# A nanobody against a streptococcal thioredoxin domain-containing protein

The target is a thioredoxin domain-containing protein from Streptococcus, or possibly one domain of it.

Target sequence: MRPKEKETSMTFEEIVANFIPSSVAEVTSAIASGKDMIVFLGRSSCPYCRRFAPKLAQVATDNQKEVYFVDSENAADAAELAAFRENYQLVTVPALLVSYDQHQRAVCDSSLTPDDILAFLTRE

Starting nanobody (VHH): QLQLVESGGGLVQAGGSLRLSCTASGSSDDMGWFRQGPGKEREFVAVIDLYSGDTYYVDSVKGRFTISRDNAKNTLYLQMNSLKSEDTAVYYCAAIRKGYIIEFYWGKGTRVTVSS

Predicted structure:
Amino acid sequence: MRPKEKETSMTFEEIVANFIPSSVAEVTSAIASGKDMIVFLGRSSCPYCRRFAPKLAQVATDNQKEVYFVDSENAADAAELAAFRENYQLVTVPALLVSYDQHQRAVCDSSLTPDDILAFLTRE
Amino acid sequence: QLQLVESGGGLVQAGGSLRLSCTASGSSDDMGWFRQGPGKEREFVAVIDLYSGDTYYVDSVKGRFTISRDNAKNTLYLQMNSLKSEDTAVYYCAAIRKGYIIEFYWGKGTRVTVSS
């Protein structure tokens, strides 16, 4: 364990602090009410999530997009989380879900570039 | 935009039957039914792959519910027999367009109440 410059790299927790932490119930309620939603599902223990989150945070900040974060390891949500993932086919993490009215789009791909993320977040 | 409109919900006695319908404004890869009971999360009920005709059901409805499609009318059906009070829910039609990005379209739902 070295006492080096931890400040030169951001932790997953520091990156997701830019997002709105949410329970599955809050997200599903907001979608049901017709609110436009961008939802990031992930966990700190996943290397792919740690690679993806900085790209998403940068795109969201640059484009003034509000992102809701659901922790895939939150034990309090376990049953609701399983149903949520099944309902939207969020097979792996990181997962990104965009909801607009009665239409949702989902992708599970940590390799998306920032331009790909922006394209996914915007309507055609 | 793909639009889905459900119909056929209502009040029925336990042991009875209902047939739900869902008319779609366009094509998709899968169509299915989900339901949300009082105080519960939305749960899967049945799905049909529109190309193969393969069907899949949640265990609690197997043998009682049948999903089918009328291609000429672009209409999805759910025949619900031997209804139980636990089948009480709002039933939602869903359509899934599969590609690199998965897209989900939902109807507004139709209410089914099973009385004992």

The site centres on a target strand running from His103 to Val107, flanked by helix and loop residues. Binder residues 102, 104 and 106 form backbone hydrogen bonds with target Ala106, Gln104 and Gln102, respectively, while binder Tyr100 and Ile101 lie against a largely hydrophobic patch that includes target Val107, Leu112 and Phe120.

Numbering is sequential along each chain and follows no antibody scheme. All structures and outcomes here are computed, not measured. Each mutant is compared with the parent sequence, meaning the best design up to that point.

## I102L

Relative to the parent sequence, I102L leaves predicted binding about unchanged. Leucine keeps the backbone hydrogen bond to target Ala106 and adds packing against target Gln89, but the added contact brings no clear benefit. Isoleucine stays.

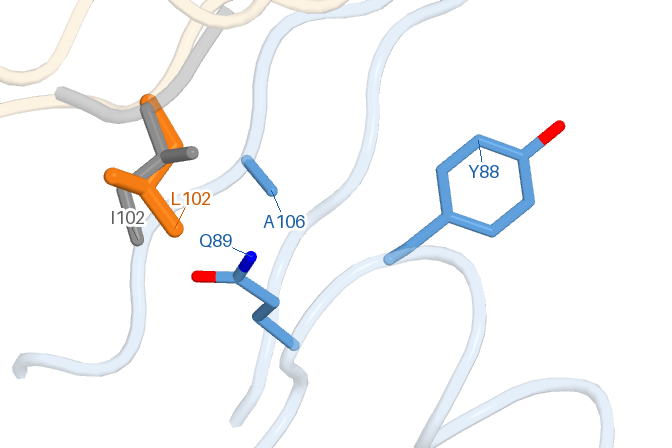
Binder edit I102L, with the old side chain in gray, the new one in orange, and target Tyr88, Gln89 and Ala106 in blue. Only one of the repeated predictions is pictured each time, with dashes for its possible hydrogen bonds; the text follows the consensus of the predictions, so the two can differ.

## Y105W

With Y105W, predicted binding goes up. Tyrosine both packs against target His103 and hydrogen-bonds to it, whereas tryptophan only packs. The broader indole ring may cover the histidine well enough to outweigh the lost bond. The edit is carried forward.

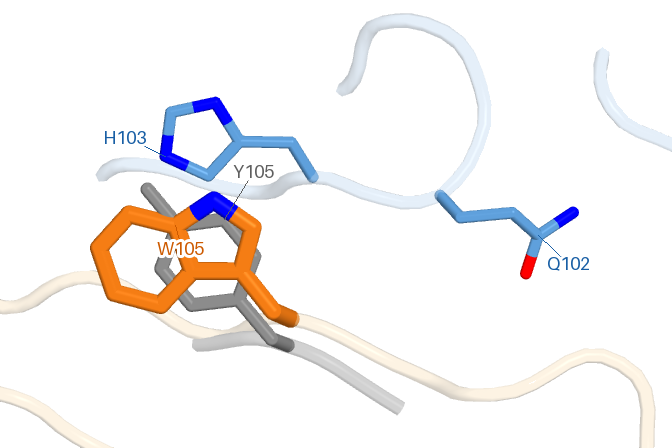
Y105W beside target Gln102 and His103.

## F104Y

When F104Y is introduced, the modelled complex is far weaker. Phenylalanine nestles among target Tyr88, Gln89 and Gln104. Tyrosine keeps the backbone pairing and adds a hydrogen bond to the Tyr88 backbone, but packs against Tyr88 alone. Accommodating the hydroxyl may shift the ring out of place.

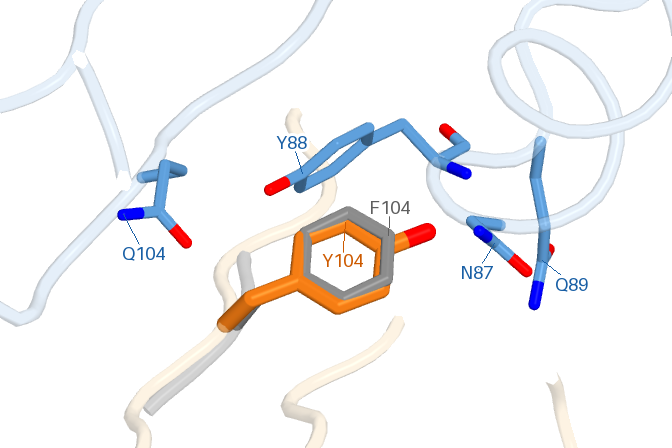
F104Y with target Asn87, Tyr88, Gln89 and Gln104.

## E103L

For E103L, predicted binding deteriorates sharply. Glutamate hydrogen-bonds to target His103 and lies against both His103 and Arg105, where its negative charge plausibly complements the arginine. Leucine offers neither charge nor side-chain hydrogen bonding. The mutant cannot be placed reliably on the target, so this explanation rests on the old contacts.

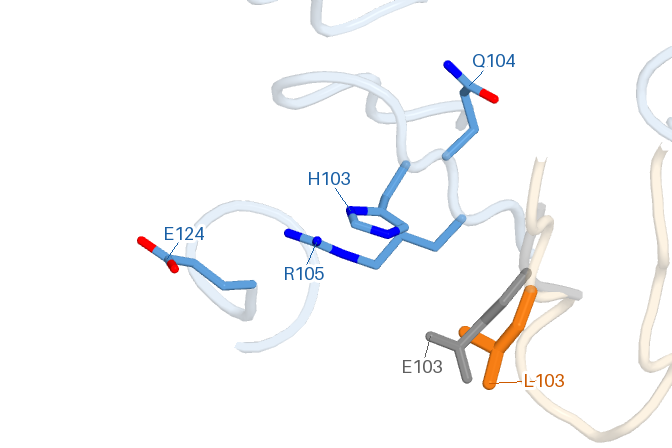
E103L with target His103, Gln104, Arg105 and Glu124.

## K98R

With K98R, computed binding stays about level. Neither lysine nor arginine makes lasting contact with the target, and the exchange preserves a long, positively charged side chain. Lysine is retained.

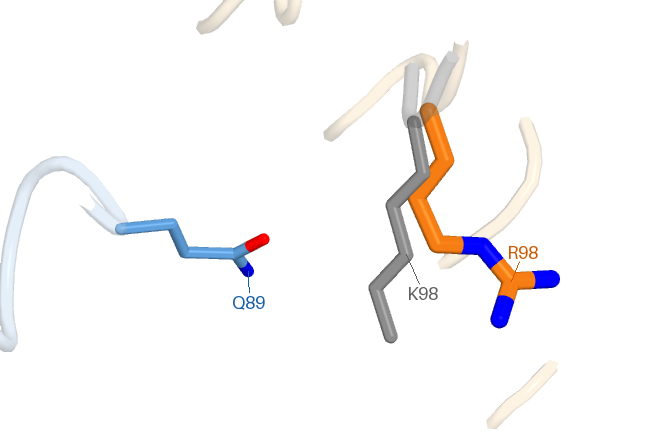
K98R shown with target Gln89.

## W105T

When W105T is introduced, the complex is predicted to be about as tight as before. Threonine packs against target His103 and hydrogen-bonds to it. Binder Gln1 gains the same two interactions, while binder Glu103 loses its contacts with target His103 and Arg105. These gains and losses may cancel, and tryptophan stays.

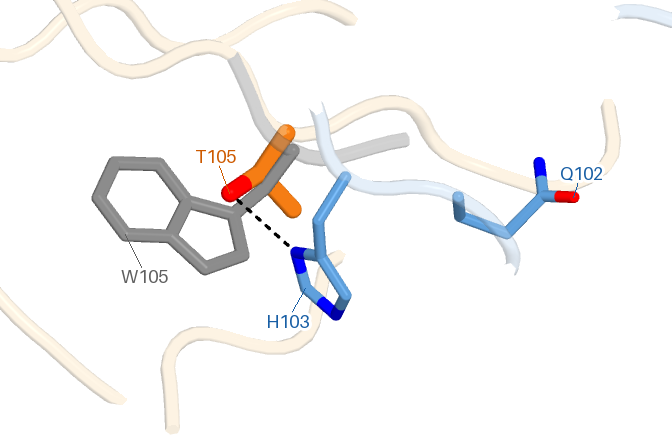
W105T beside target Gln102 and His103.

## K98A

Relative to the parent sequence, predicted binding deteriorates with K98A. Neither residue touches the target consistently, and the only change elsewhere is new packing of binder Ile102 against target Gln89. The contacts do not explain the loss.

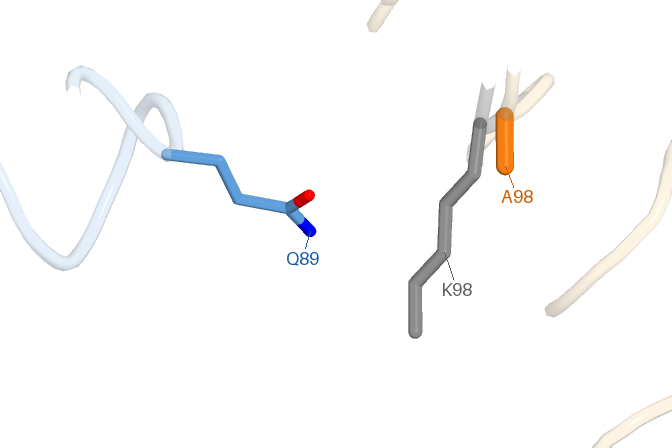
K98A shown with target Gln89.

## F104E

With F104E, expected binding drops steeply, and no dependable arrangement of the complex emerges. The edit removes the ring that rests against target Tyr88, Gln89 and Gln104. A carboxylate is costly to withdraw from water, which may make it a poor occupant of that space.

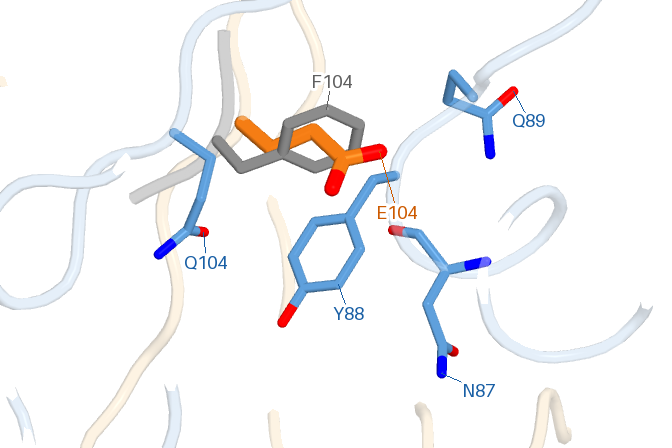
F104E with target Asn87, Tyr88, Gln89 and Gln104.

## F104Q

When F104Q is introduced, the modelled complex is little different in strength. Glutamine gives up the ring's packing but hydrogen-bonds to the backbone of target Asn87, and the pairing with target Gln104 holds. Binder Ile102 also gains contact with target Gln89. A neutral, flexible amide can apparently stand in for the ring, although the parent sequence keeps phenylalanine.

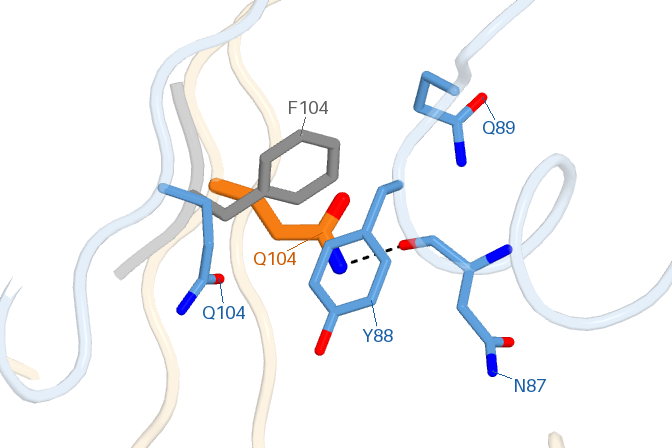
Binder edit F104Q with target Asn87, Tyr88, Gln89 and Gln104.

## I102E

For I102E, computed binding deteriorates. The backbone hydrogen bond to target Ala106 survives, so no lost contact accounts for the result. One possibility is that the charged side chain sheds some water at the interface without finding a partner.

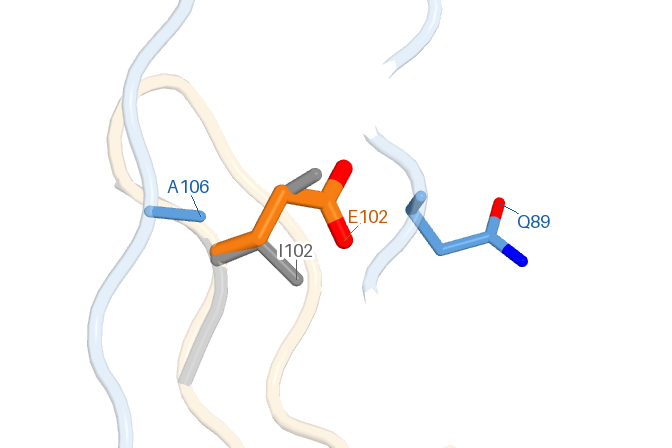
I102E with target Gln89 and Ala106.

## F104W

With F104W, predicted binding goes down. Tryptophan retains phenylalanine's contacts, extends the packing to target Asn87 and Ala106, and hydrogen-bonds to the Asn87 backbone. Elsewhere, binder Arg42 meets target Ala32, and binder Ile102 meets target Gln89. The extra contacts do not pay off, perhaps because the bulky ring strains the fit.

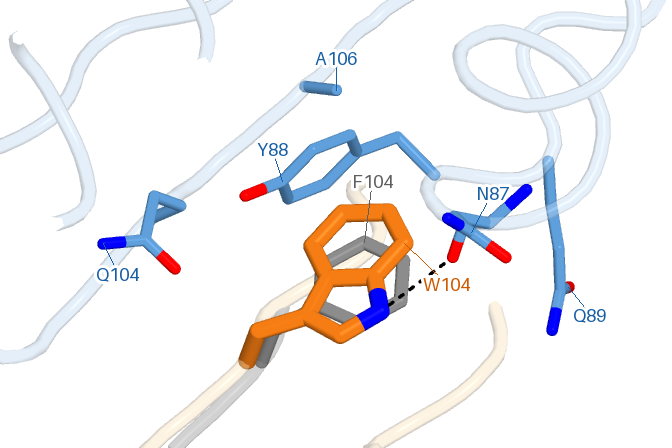
F104W with target Asn87, Tyr88, Gln89, Gln104 and Ala106.

## W105P

When W105P is introduced, the complex is predicted to be far weaker, and its geometry becomes uncertain. The indole that lies against target His103 is gone. Proline also constrains the main chain and probably disturbs the backbone pairing of binder residues 104 and 106 on either side.

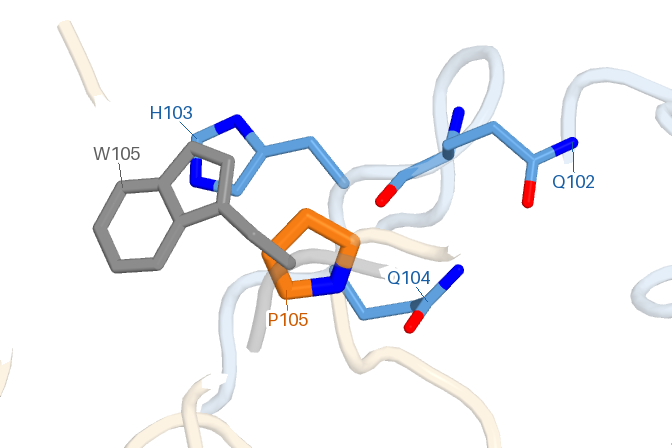
The W105P mutant laid onto the parent sequence's pose, with target Gln102, His103 and Gln104.

## W105N

Relative to the parent sequence, modelled binding deteriorates with W105N. Asparagine trades packing against target His103 for a hydrogen bond. Binder Glu103 meanwhile loses its own bond to His103 and its contact with target Arg105. Tyrosine, tryptophan and threonine all pack against the histidine, which suggests that a hydrogen bond alone is a poor substitute.

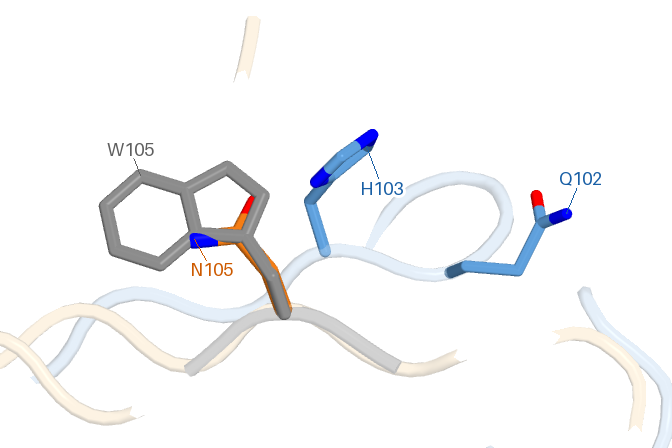
W105N beside target Gln102 and His103.

## I102H

With I102H, expected binding goes down. Histidine preserves the backbone bond to target Ala106 and reaches target Gln89. That contact is evidently not sufficient, and taken with the glutamate mutant, the result suggests that polar side chains suit this position poorly.

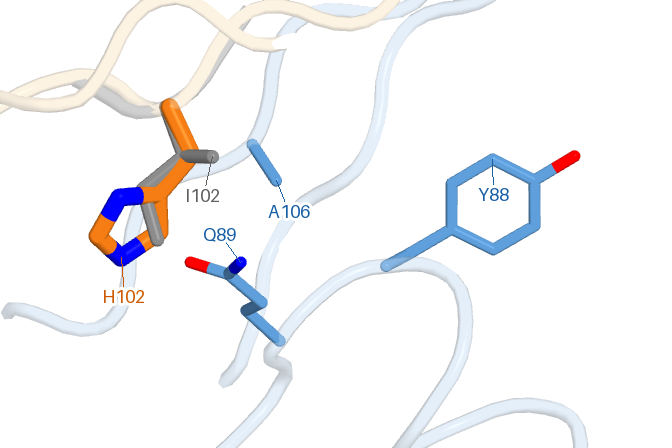
I102H with target Tyr88, Gln89 and Ala106.

## K98N

When K98N is introduced, the predicted strength of the complex hardly differs. Asparagine only grazes target Gln89, where lysine has no lasting contact, and binder Ile102 gains packing against Gln89. Positive charge therefore seems dispensable here, though the alanine mutant hints that polarity helps. Lysine stays.

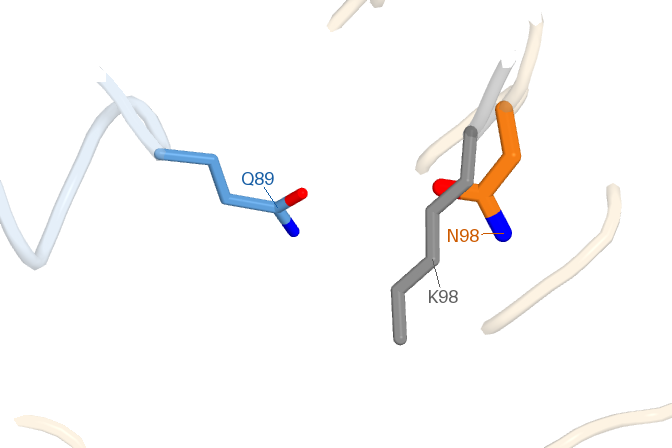
K98N shown with target Gln89.

## I102L

For I102L, now made in a parent sequence carrying Trp105, predicted binding improves greatly. Leucine again keeps the backbone bond to target Ala106 and adds packing against target Gln89. This time, binder Arg42 also gains hydrogen bonds to target Asn87 and Tyr88.

Leucine branches farther from the backbone than isoleucine and may let the nanobody framework settle against the target helix. Since the same edit is neutral alongside binder Tyr105, its benefit appears to depend on the residue at 105. It is carried forward.

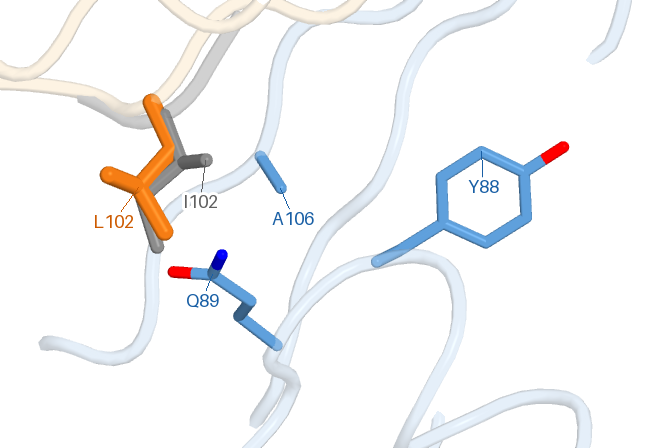
I102L with target Tyr88, Gln89 and Ala106.

## L102W

With L102W, computed binding goes down. Tryptophan maintains the contacts with target Gln89 and Ala106, but binder Arg42 loses its hydrogen bonds to target Asn87 and Tyr88. The larger side chain may hold the framework away from the helix.

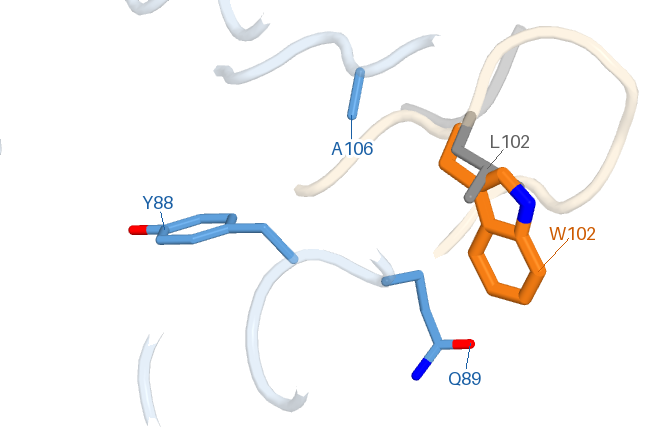
L102W with target Tyr88, Gln89 and Ala106.

## I101F

When I101F is introduced, the modelled complex is tighter. Isoleucine in the current parent sequence lies against target Val107 and Phe120, and phenylalanine keeps both partners. Its aromatic ring may fill this hydrophobic patch more fully. Binder Phe44 also gains packing against target Glu86. The edit is carried forward.

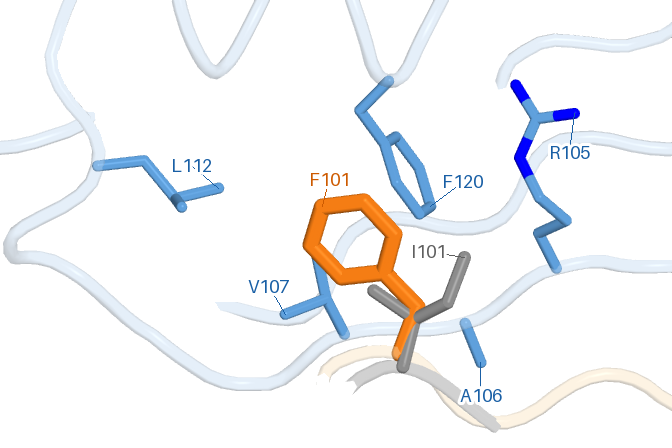
I101F with target Arg105, Ala106, Val107, Leu112 and Phe120.

## I96Y

Relative to the parent sequence, predicted binding deteriorates with I96Y. Isoleucine merely brushes target Gln89, whereas tyrosine packs against it. Binder Phe101 and Phe104 gain contacts with target Arg105 and Ala106, respectively, but binder Glu103 loses its packing against target His103. The added bulk may shift the binding loop unfavorably, and isoleucine stays.

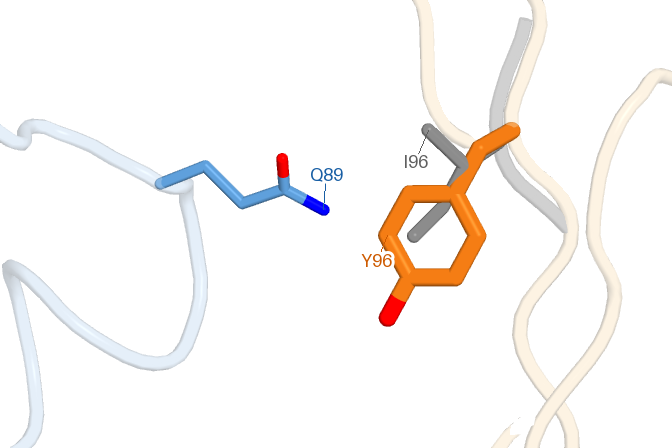
I96Y shown with target Gln89.

## I101F/I102L/Y105W

The best design overall carries I101F/I102L/Y105W. It is predicted to bind far better than the starting nanobody, and its interface is modelled with confidence.

Final sequence: QLQLVESGGGLVQAGGSLRLSCTASGSSDDMGWFRQGPGKEREFVAVIDLYSGDTYYVDSVKGRFTISRDNAKNTLYLQMNSLKSEDTAVYYCAAIRKGYFLEFWWGKGTRVTVSS

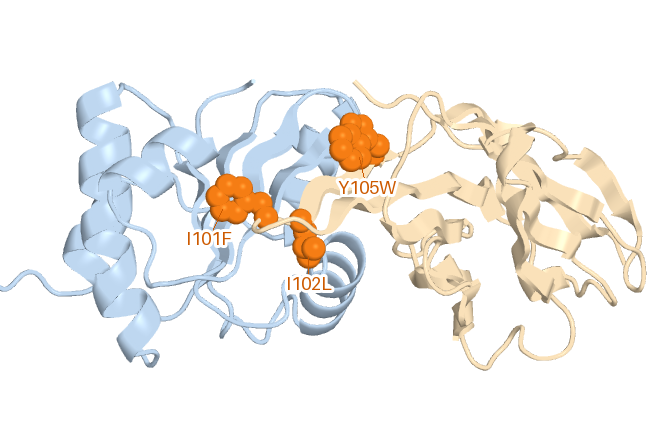
The whole final complex, with the target in pale blue, the binder in pale orange, and side chains that differ from the start as orange spheres.

## What the target wants from a binder

The predictions favor a loop that pairs with the target strand through the backbones of binder residues 102, 104 and 106. Binder Tyr100 adds a hydrogen bond to target Asp109, while binder Phe34, Arg42 and Phe44 meet the target helix from Glu86 to Tyr88, although no edit tests these residues.

Along the binder loop, the favored side chains are phenylalanine at 101, against target Val107 and Phe120, and leucine at 102, against target Gln89. Leucine shows its advantage together with tryptophan at 105, which covers target His103. Glutamate suits binder position 103, beside target His103 and Arg105, and phenylalanine suits 104, against target Tyr88 and Gln89. Glutamine at binder position 104 and threonine at 105 are each tolerated in the Ile102 background, as are arginine and asparagine at 98.

In the binder, the predictions most strongly disfavor leucine at 103, tyrosine or glutamate at 104, and proline at 105. They also count against tyrosine at 96, alanine at 98, polar or very bulky residues at 102, tryptophan at 104 and asparagine at 105. Added contacts alone are a poor guide at this site, where the size and polarity of each side chain appear to matter more.